Shaping a nanobody against the chaperone NapD

The nanobody in this study covers a patch of Pectobacterium NapD made mostly of beta strands, along with the start of the chain and a few neighboring loop and helix residues. The patch mixes small nonpolar side chains with aromatic, polar and charged ones. Every structure and effect described here comes from computer prediction, and none has been measured.

Target sequence: MSTVWHVCSVVVHVKTERMAAVSDVLEKLPNVEVAASDSDTGKMAVVLESDSEDTLLKHIASIRELAGVLAVSLVYHQLDEQSQGEEIP

Starting nanobody: QVQLVESGGGLVQAGGSLRLSCAASGFTFPIIAMRWYRQAPGKEREWVAAISIIKGSTYYADSVKGRFTISRDNAKNTVYLQMNSLKPEDTAVYYCNVFQLLGIYRPEPYWGQGTQVTVSA

In silico complex, binder last:
């Protein structure tokens, strides 16, 4: 039974002419969402969530290999563990 | 100011149903994920369900799969957790959690105050 939920976000930097094609691939991946994009700069904010960190890492690796992807930069990674680390406001 | 208000908790007999709500307000940037967690007395907080804001994809912990349904109402910035076939082990304080994307690079988590769910045998 999984009690850990992994959340991470990356910035995917693409050649601007490849942005639509890269976005189409990302939209088909489970657990992956394009949250924002900027066609002027070629940057896409991508959020990944899963109960499997291995799944997230595999997605990041495959995104890095897509034609037109210039860089993938990790911006945020949070392990949501049971009962630890977070305060109720 | 970002605020999350959970409601809908209460006392229910085993086999019963409850619907929790989490109303979100005060966001100036897009919310990118909404999730439910729970914490039983003397136990660690555990993830229960998640819904993606853009695709609407839903995810569940194995312990609640088939019994709980997460959904949302974008017009009200509200997420719901429909809990059916409740069991005593579902007794816990249920928390809403969201992430706000501050510009393209900075997700920040926010938590609600929690709502108590008690399931009697």
């Amino acid at each position: 039974m999984s009690t850990v939920w992994h959340v991470c976000s990356v910035v995917v930097h693409v050649k601007t002419e490849r942005m639509a094609a890269v976005s189409d691939v990302l939209e088909k991946l489970p657990n992956v969402e394009v949250a924002a994009s900027d066609s002027d700069t070629g940057k896409m904010a991508v959020v990944l969530e899963s109960d499997s960190e291995d799944t997230l890492l595999k997605h990041i690796a495959s995104i890095r290999e897509l034609a037109g992807v210039l860089a993938v930069s990790l911006v945020y990674h949070q392990l949501d563990e049971q009962s630890q680390g977070e305060e109720i406001p | 100011q970002v605020q999350l208000v959970e409601s809908g908790g209460g006392l229910v007999q085993a086999g019963g149903s409850l619907r929790l709500s989490c109303a979100a307000s005060g966001f100036t940037f897009p919310i990118i994920a909404m999730r439910w967690y729970r914490q039983a007395p003397g136990k660690e907080r555990e993830w229960v369900a998640a819904i993606s804001i853009i695709k609407g994809s839903t995810y569940y912990a194995d312990s609640v799969k088939g019994r709980f349904t997460i959904s949302r109402d974008n017009a009200k910035n509200t997420v719901y957790l429909q809990m059916n076939s409740l069991k005593p082990e579902d007794t816990a304080v249920y928390y809403c959690n969201v992430f706000q994307l501050l510009g393209i690079y900075r997700p920040e988590p926010y938590w609600g105050q929690g709502t108590q769910v008690t399931v009697s045998a």

Residues are numbered sequentially along each chain, so nanobody positions do not follow a standard antibody scheme. All substitutions are in the nanobody. Each variant is built on and compared with the working design, the best one so far. At the outset that is the starting nanobody, which cannot be placed on NapD with confidence.

The first variant, P109->T in CDR3, is predicted to be helpful and becomes the working design. The threonine only grazes target Q78 and E81, and there is no reliable earlier pose to compare it with. Removing the rigid proline may let the loop settle differently, since such faint contacts explain little.

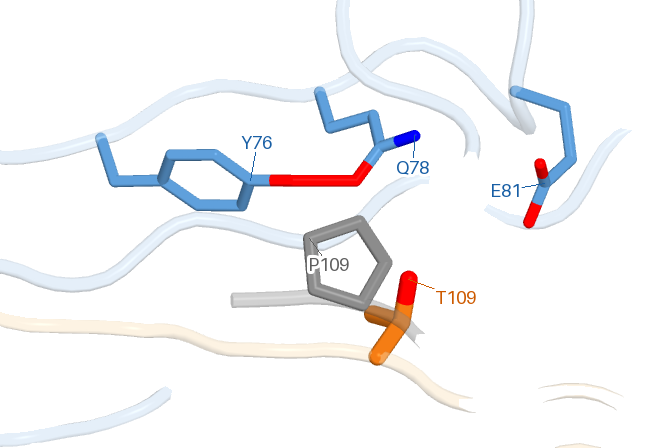
P109->T near target Y76, Q78 and E81, with the old side chain in gray, the new one in orange and target residues in blue. Only one of the repeated predictions is pictured each time, with dashes for its possible hydrogen bonds; a bond that most other predictions lack is treated as absent in the text.

Next door, E108->R is predicted to make no real difference. The glutamate has no lasting partner, while the arginine forms a salt bridge with E87 in the target's tail. Binder Y59 meanwhile loses touch with target N31. A charge pair on a probably mobile tail may be worth little, and the variant is set aside.

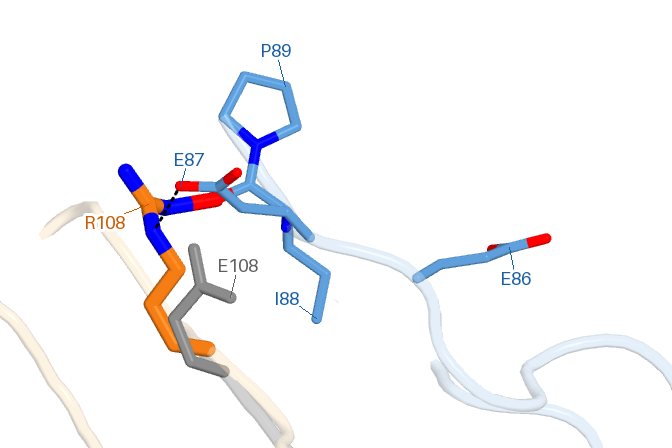
E108->R with target E86, E87, I88 and P89.

R35->V/E108->R is predicted to be very helpful, and both substitutions are carried forward. In CDR1, R35 lies against target W5 and forms a salt bridge with target E49; valine keeps only the tryptophan contact. The nanobody framework now engages, with Y37 and W47 hydrogen bonding to the backbone of target W5 and S2, and W47 also meeting target V4. R108 has no steady partner and did little alone, so valine is the likelier cause. A compact side chain here may let the start of the target chain lie closer.

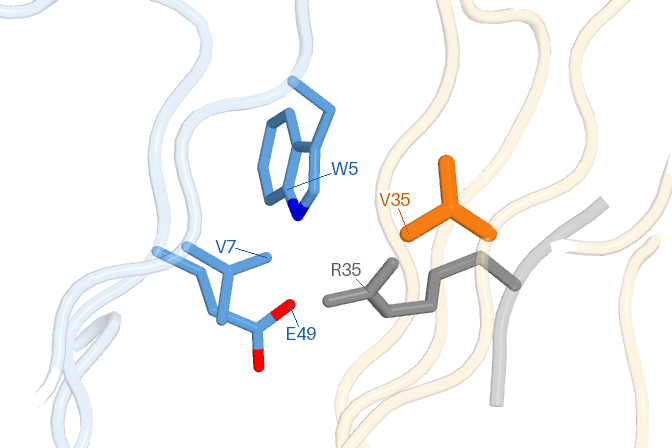
R35->V with target W5, V7 and E49.

K55->W/I104->H, by contrast, is predicted to be very harmful. K55 in CDR2 donates hydrogen bonds to the backbone of target E27, L29 and V32, and I104 in CDR3 rests on target V11, K43 and A45. After the change, no dependable pose remains. Tryptophan cannot mimic a lysine tip among backbone carbonyls, and histidine is more polar than isoleucine, so either could be responsible.

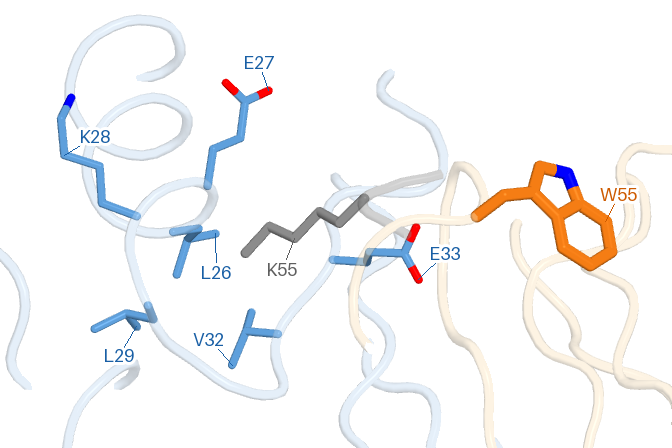
K55->W, with the variant laid onto the earlier design's pose, beside target L26, E27, K28, L29, V32 and E33.

Y59->I in CDR2 is also predicted to do great harm. The tyrosine spans target W5 and N31, and with isoleucine the complex is no longer placed reliably. This single substitution suggests that being hydrophobic is not enough here, and that the reach and flat face of the ring matter.

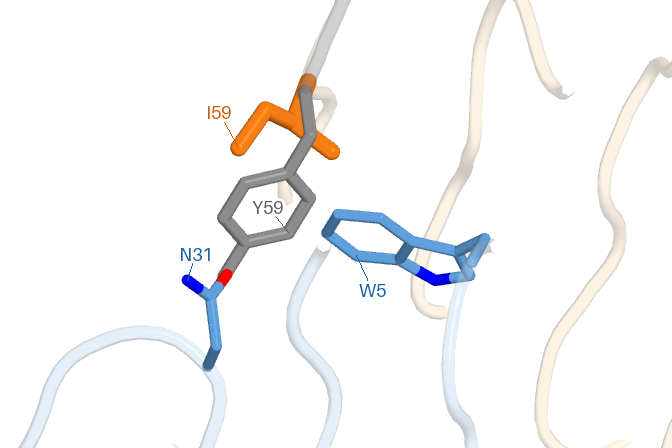
Y59->I with target W5 and N31.

For Y59->V/L101->F, the prediction is again very harmful. Valine still touches target W5 but loses N31. In CDR3, phenylalanine fills in against target S9, A35, A45 and V47, which leucine only skims, and binder I104 gains target S37. The extra contact does not rescue the variant. Given the isoleucine result, losing Y59 is the natural suspect, though F101 is not tested alone.

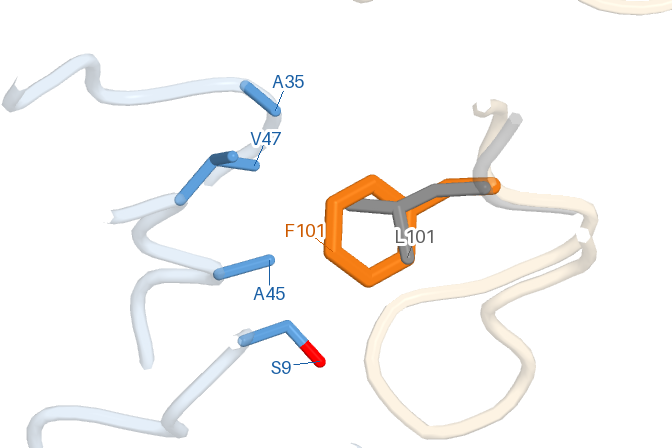
L101->F with target S9, A35, A45 and V47.

I54->R/L101->Q is predicted to be helpful and joins the working design. I54 in CDR2 lies against target E33 and A35, with a backbone hydrogen bond to E33. Arginine instead forms salt bridges with target E27 and E33 and bonds to the backbone of V34. Glutamine turns the loose contact at 101 into a hydrogen bond with target S9 while resting on A35 and A45. Binder K55 also gains a salt bridge to target E27, and binder S52 a hydrogen bond to target E49. Both substitutions suit their surroundings, and the credit cannot be divided.

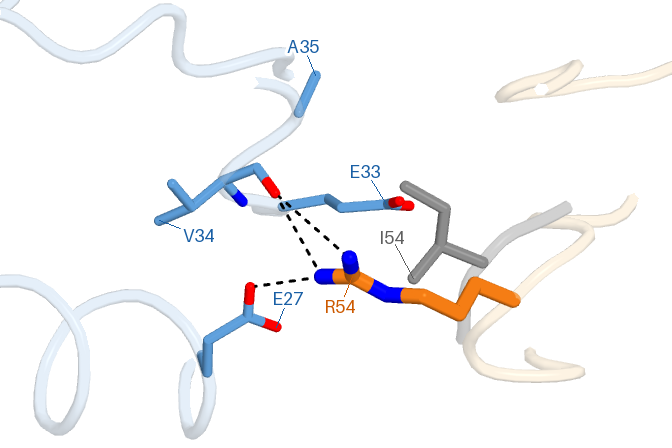
I54->R with target E27, E33, V34 and A35.

I32->E/P107->K comes out as neutral in the prediction and is not kept. I32 in CDR1 covers target E33, A35 and V47, whereas glutamate keeps A35 and puts a negative charge near E33. Lysine at 107 loosens proline's contact with target V75. Binder K55 loses its salt bridge, while R54 gains a bond to the backbone of target A35. The contacts look poorer overall and do not explain the tolerance.

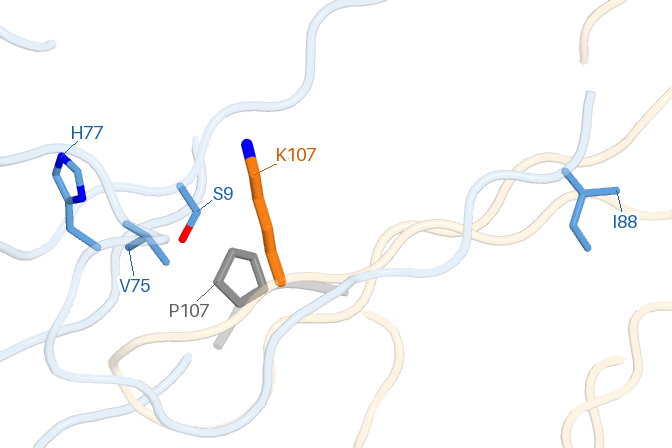
P107->K with target S9, V75, H77 and I88.

At the tip of CDR3, I104->L/Y105->R is predicted to be harmless, though no improvement. Leucine stays on target K43 and M44 and adds A45, giving up isoleucine's contacts with V11, A36 and S37. Arginine loses both the tyrosine's contact with target V11 and its hydrogen bond to K43. This part of the loop seems able to shed some contacts at little cost.

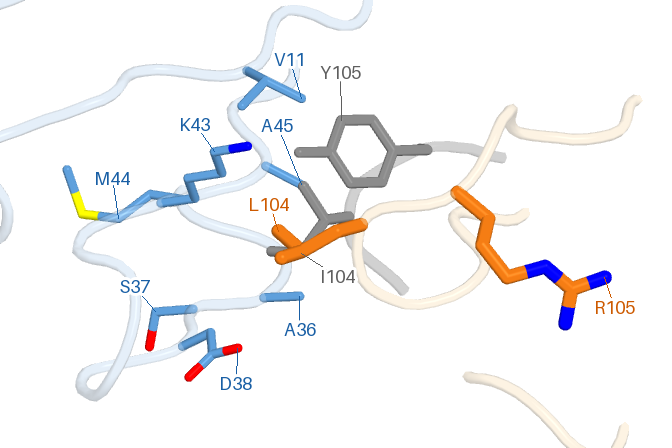
I104->L/Y105->R with target V11, A36, S37, D38, K43, M44 and A45.

R108->K has no appreciable predicted effect. The arginine only brushes target E87 and the lysine finds no regular partner, as expected for a position at the fringe of the interface.

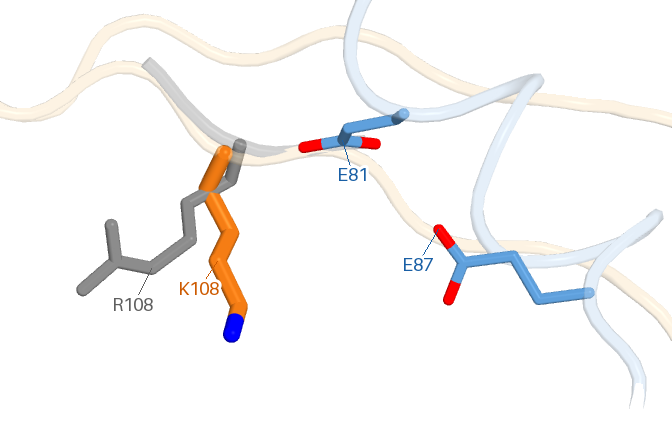
R108->K with target E81 and E87.

S52->G/F99->Y is predicted to be strongly harmful. Glycine removes the hydrogen bond from CDR2 to target E49. In CDR3, F99 sits on target V7 and V47, while tyrosine keeps V7 but trades V47 for Y76 and Q78. Binder K55 and P107 also lose their salt bridge and V75 contact, respectively. The added hydroxyl may sit poorly among the valines, or glycine may loosen CDR2; this pair cannot distinguish the two.

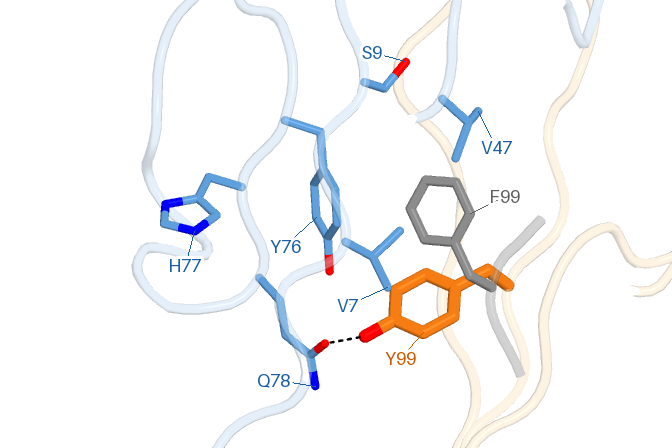
F99->Y with target V7, S9, V47, Y76, H77 and Q78.

With Y105->L/Y110->G, the predicted effect is very harmful, and the whole pose shifts. Leucine meets target S9 in place of the tyrosine's V11 and K43, and binder S52 and Y59 lose their hydrogen bonds to target E49 and N31. Neither residue at 110 holds the target. Since an earlier variant tolerated losing Y105, glycine may be undermining the base of CDR3, although leucine could also be drawing the loop out of place.

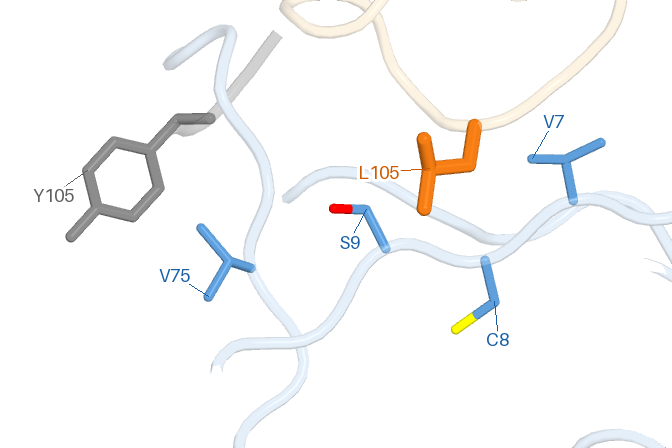
Y105->L, with the old binder laid onto the new pose, beside target V7, C8, S9 and V75.

G103->S/T109->V is predicted to leave things much as they are. Serine, like glycine, only skims target A36 and A45. Valine exchanges threonine's faint contacts along target Q78 to E81 for a firmer one with Y76. Both CDR3 positions appear to accept a modest change, and the working design stays the same.

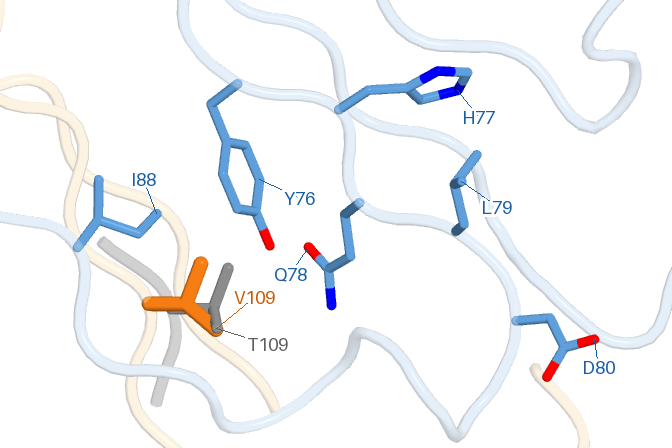
T109->V with target Y76, H77, Q78, L79, D80 and I88.

On its own, F99->I is predicted to be very harmful. Isoleucine holds target V7 but no longer reaches V47. The losses spread to binder I32, S52 and I104, which part from target E33, E49 and V11, respectively. Both replacements tried at 99 give up V47, suggesting that phenylalanine has the right shape to bridge the valines and steady the surrounding loops.

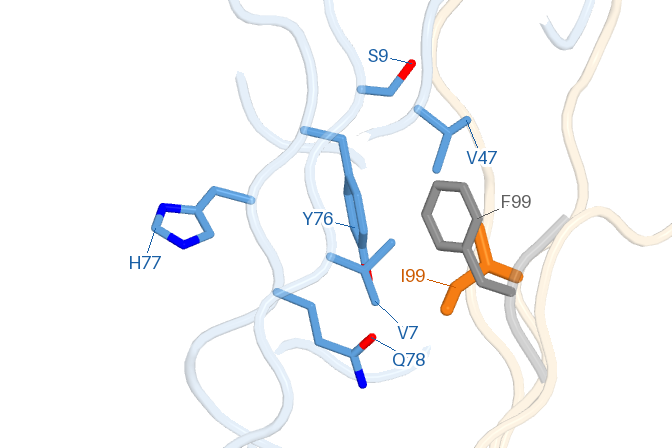
F99->I with target V7, S9, V47, Y76, H77 and Q78.

Y110->H is neutral by prediction. Neither ring makes a persistent target contact, and a new hydrogen bond from framework E44 to target T3 brings no net gain. If position 110 supports CDR3, histidine seems able to do that job too.

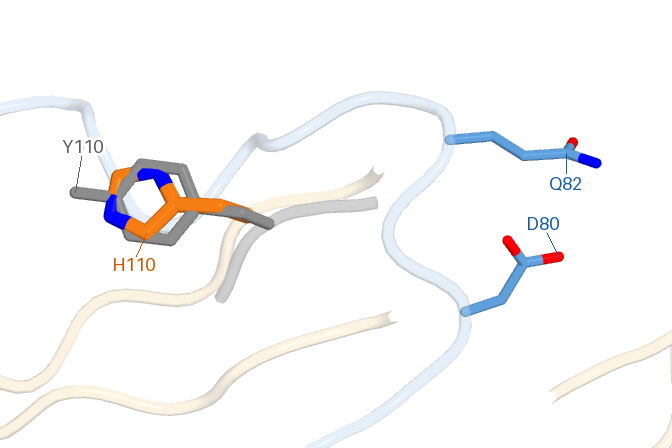
Y110->H with target D80 and Q82.

S57->N/R108->E is likewise predicted to be harmless without being useful. In CDR2, asparagine reaches the backbone of target P30, where serine has no steady contact, but the bond between binder S52 and target E49 disappears. Glutamate at 108 drops the faint contact with target E87. Even the sign of the charge there seems unimportant.

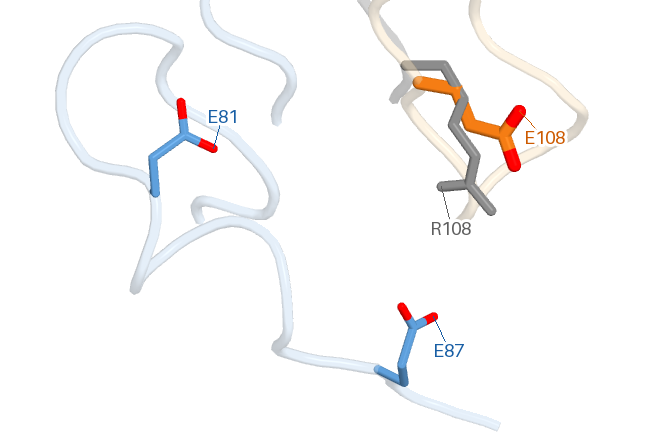
R108->E with target E81 and E87.

A33->I in CDR1 is predicted to be helpful and is carried forward. Alanine scarcely reaches target E49, while isoleucine fits against both E49 and V7. The larger nonpolar side chain probably fills spare room over the strands. The gain comes despite binder I32 leaving target E33 and S52 losing its bond to E49, so that bond looks dispensable.

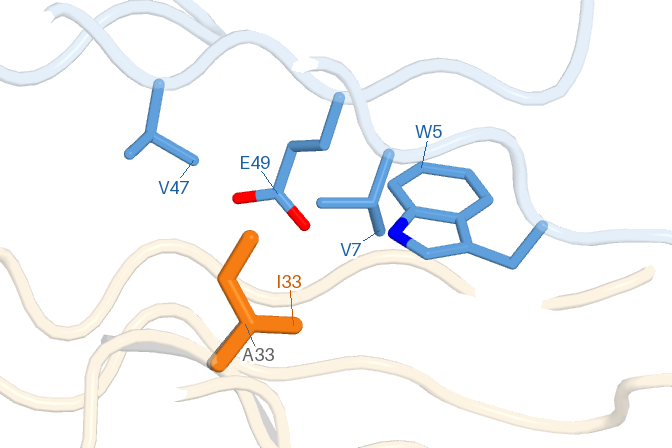
A33->I with target W5, V7, V47 and E49.

Restoring the original residue with V35->R is predicted to be severely harmful. Arginine keeps valine's contact with target W5, adds V7 and hydrogen bonds to Q78. However, framework Y37 and W47 lose their bonds to the backbone of target W5 and S2, the same ones that appeared when valine came in. This variant isolates position 35, and suggests that a long charged side chain obstructs the framework's fit even while making more contacts itself.

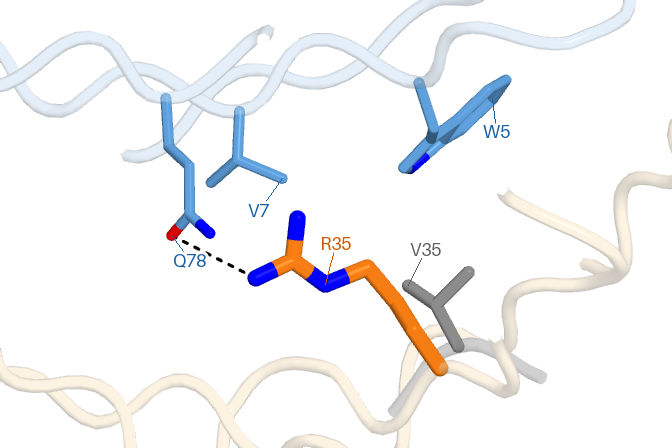
V35->R with target W5, V7 and Q78.

N97->Q/Y105->R is predicted to change little and is not adopted. At the start of CDR3, the longer glutamine turns a glancing contact with target Q78 into a hydrogen bond. Arginine again gives up target V11 and K43. Elsewhere, binder F99 trades target V47 for Q78, Q101 loses its bond to target S9, and S52 gains one to target E33. Gains and losses may cancel, and losing V47 is evidently not always costly.

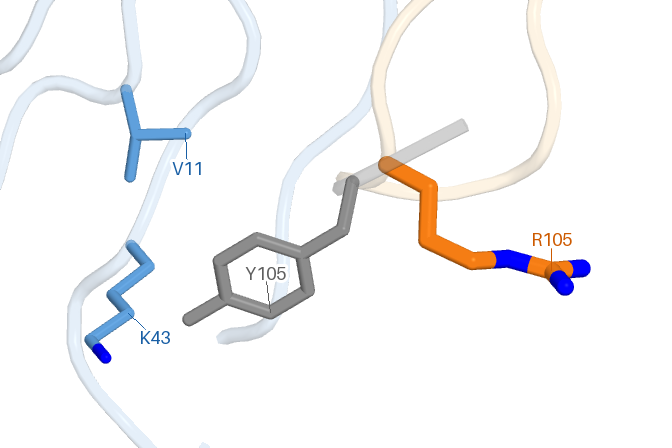
Y105->R with target V11 and K43.

The best design overall therefore carries A33->I/R35->V/I54->R/L101->Q/E108->R/P109->T. It is predicted to be far better than the start, with a confidently modelled interface.

Final nanobody: QVQLVESGGGLVQAGGSLRLSCAASGFTFPIIIMVWYRQAPGKEREWVAAISIRKGSTYYADSVKGRFTISRDNAKNTVYLQMNSLKPEDTAVYYCNVFQQLGIYRPRTYWGQGTQVTVSA

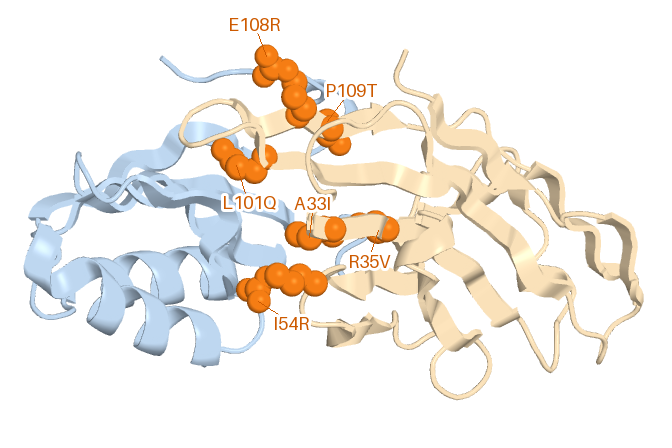
The final complex, with the target in pale blue, the binder in pale orange and side chains that differ from the start as orange spheres.

The predictions favor a binder that fits closely around target W5 and the nonpolar strand surface beside it. That means compact valine at binder position 35, leaving framework Y37 and W47 free to bond to the target backbone, and tyrosine at 59 across target W5 and N31. Over target V7, they favor isoleucine at 33 and phenylalanine at 99. The acidic edge at target E27 and E33 is well matched by binder R54 and K55, and target S9 by binder Q101, although these were only changed in pairs.

The clearest things to avoid are arginine at 35, a short branched side chain at 59 and isoleucine at 99. Tyrosine at 99, tryptophan at 55, histidine at 104, leucine at 105 and glycine at 52 or 110 are suspect, but each appeared alongside another substitution. Binder position 108 accepts either charge, and reaching for the target's acidic tail brings no predicted benefit.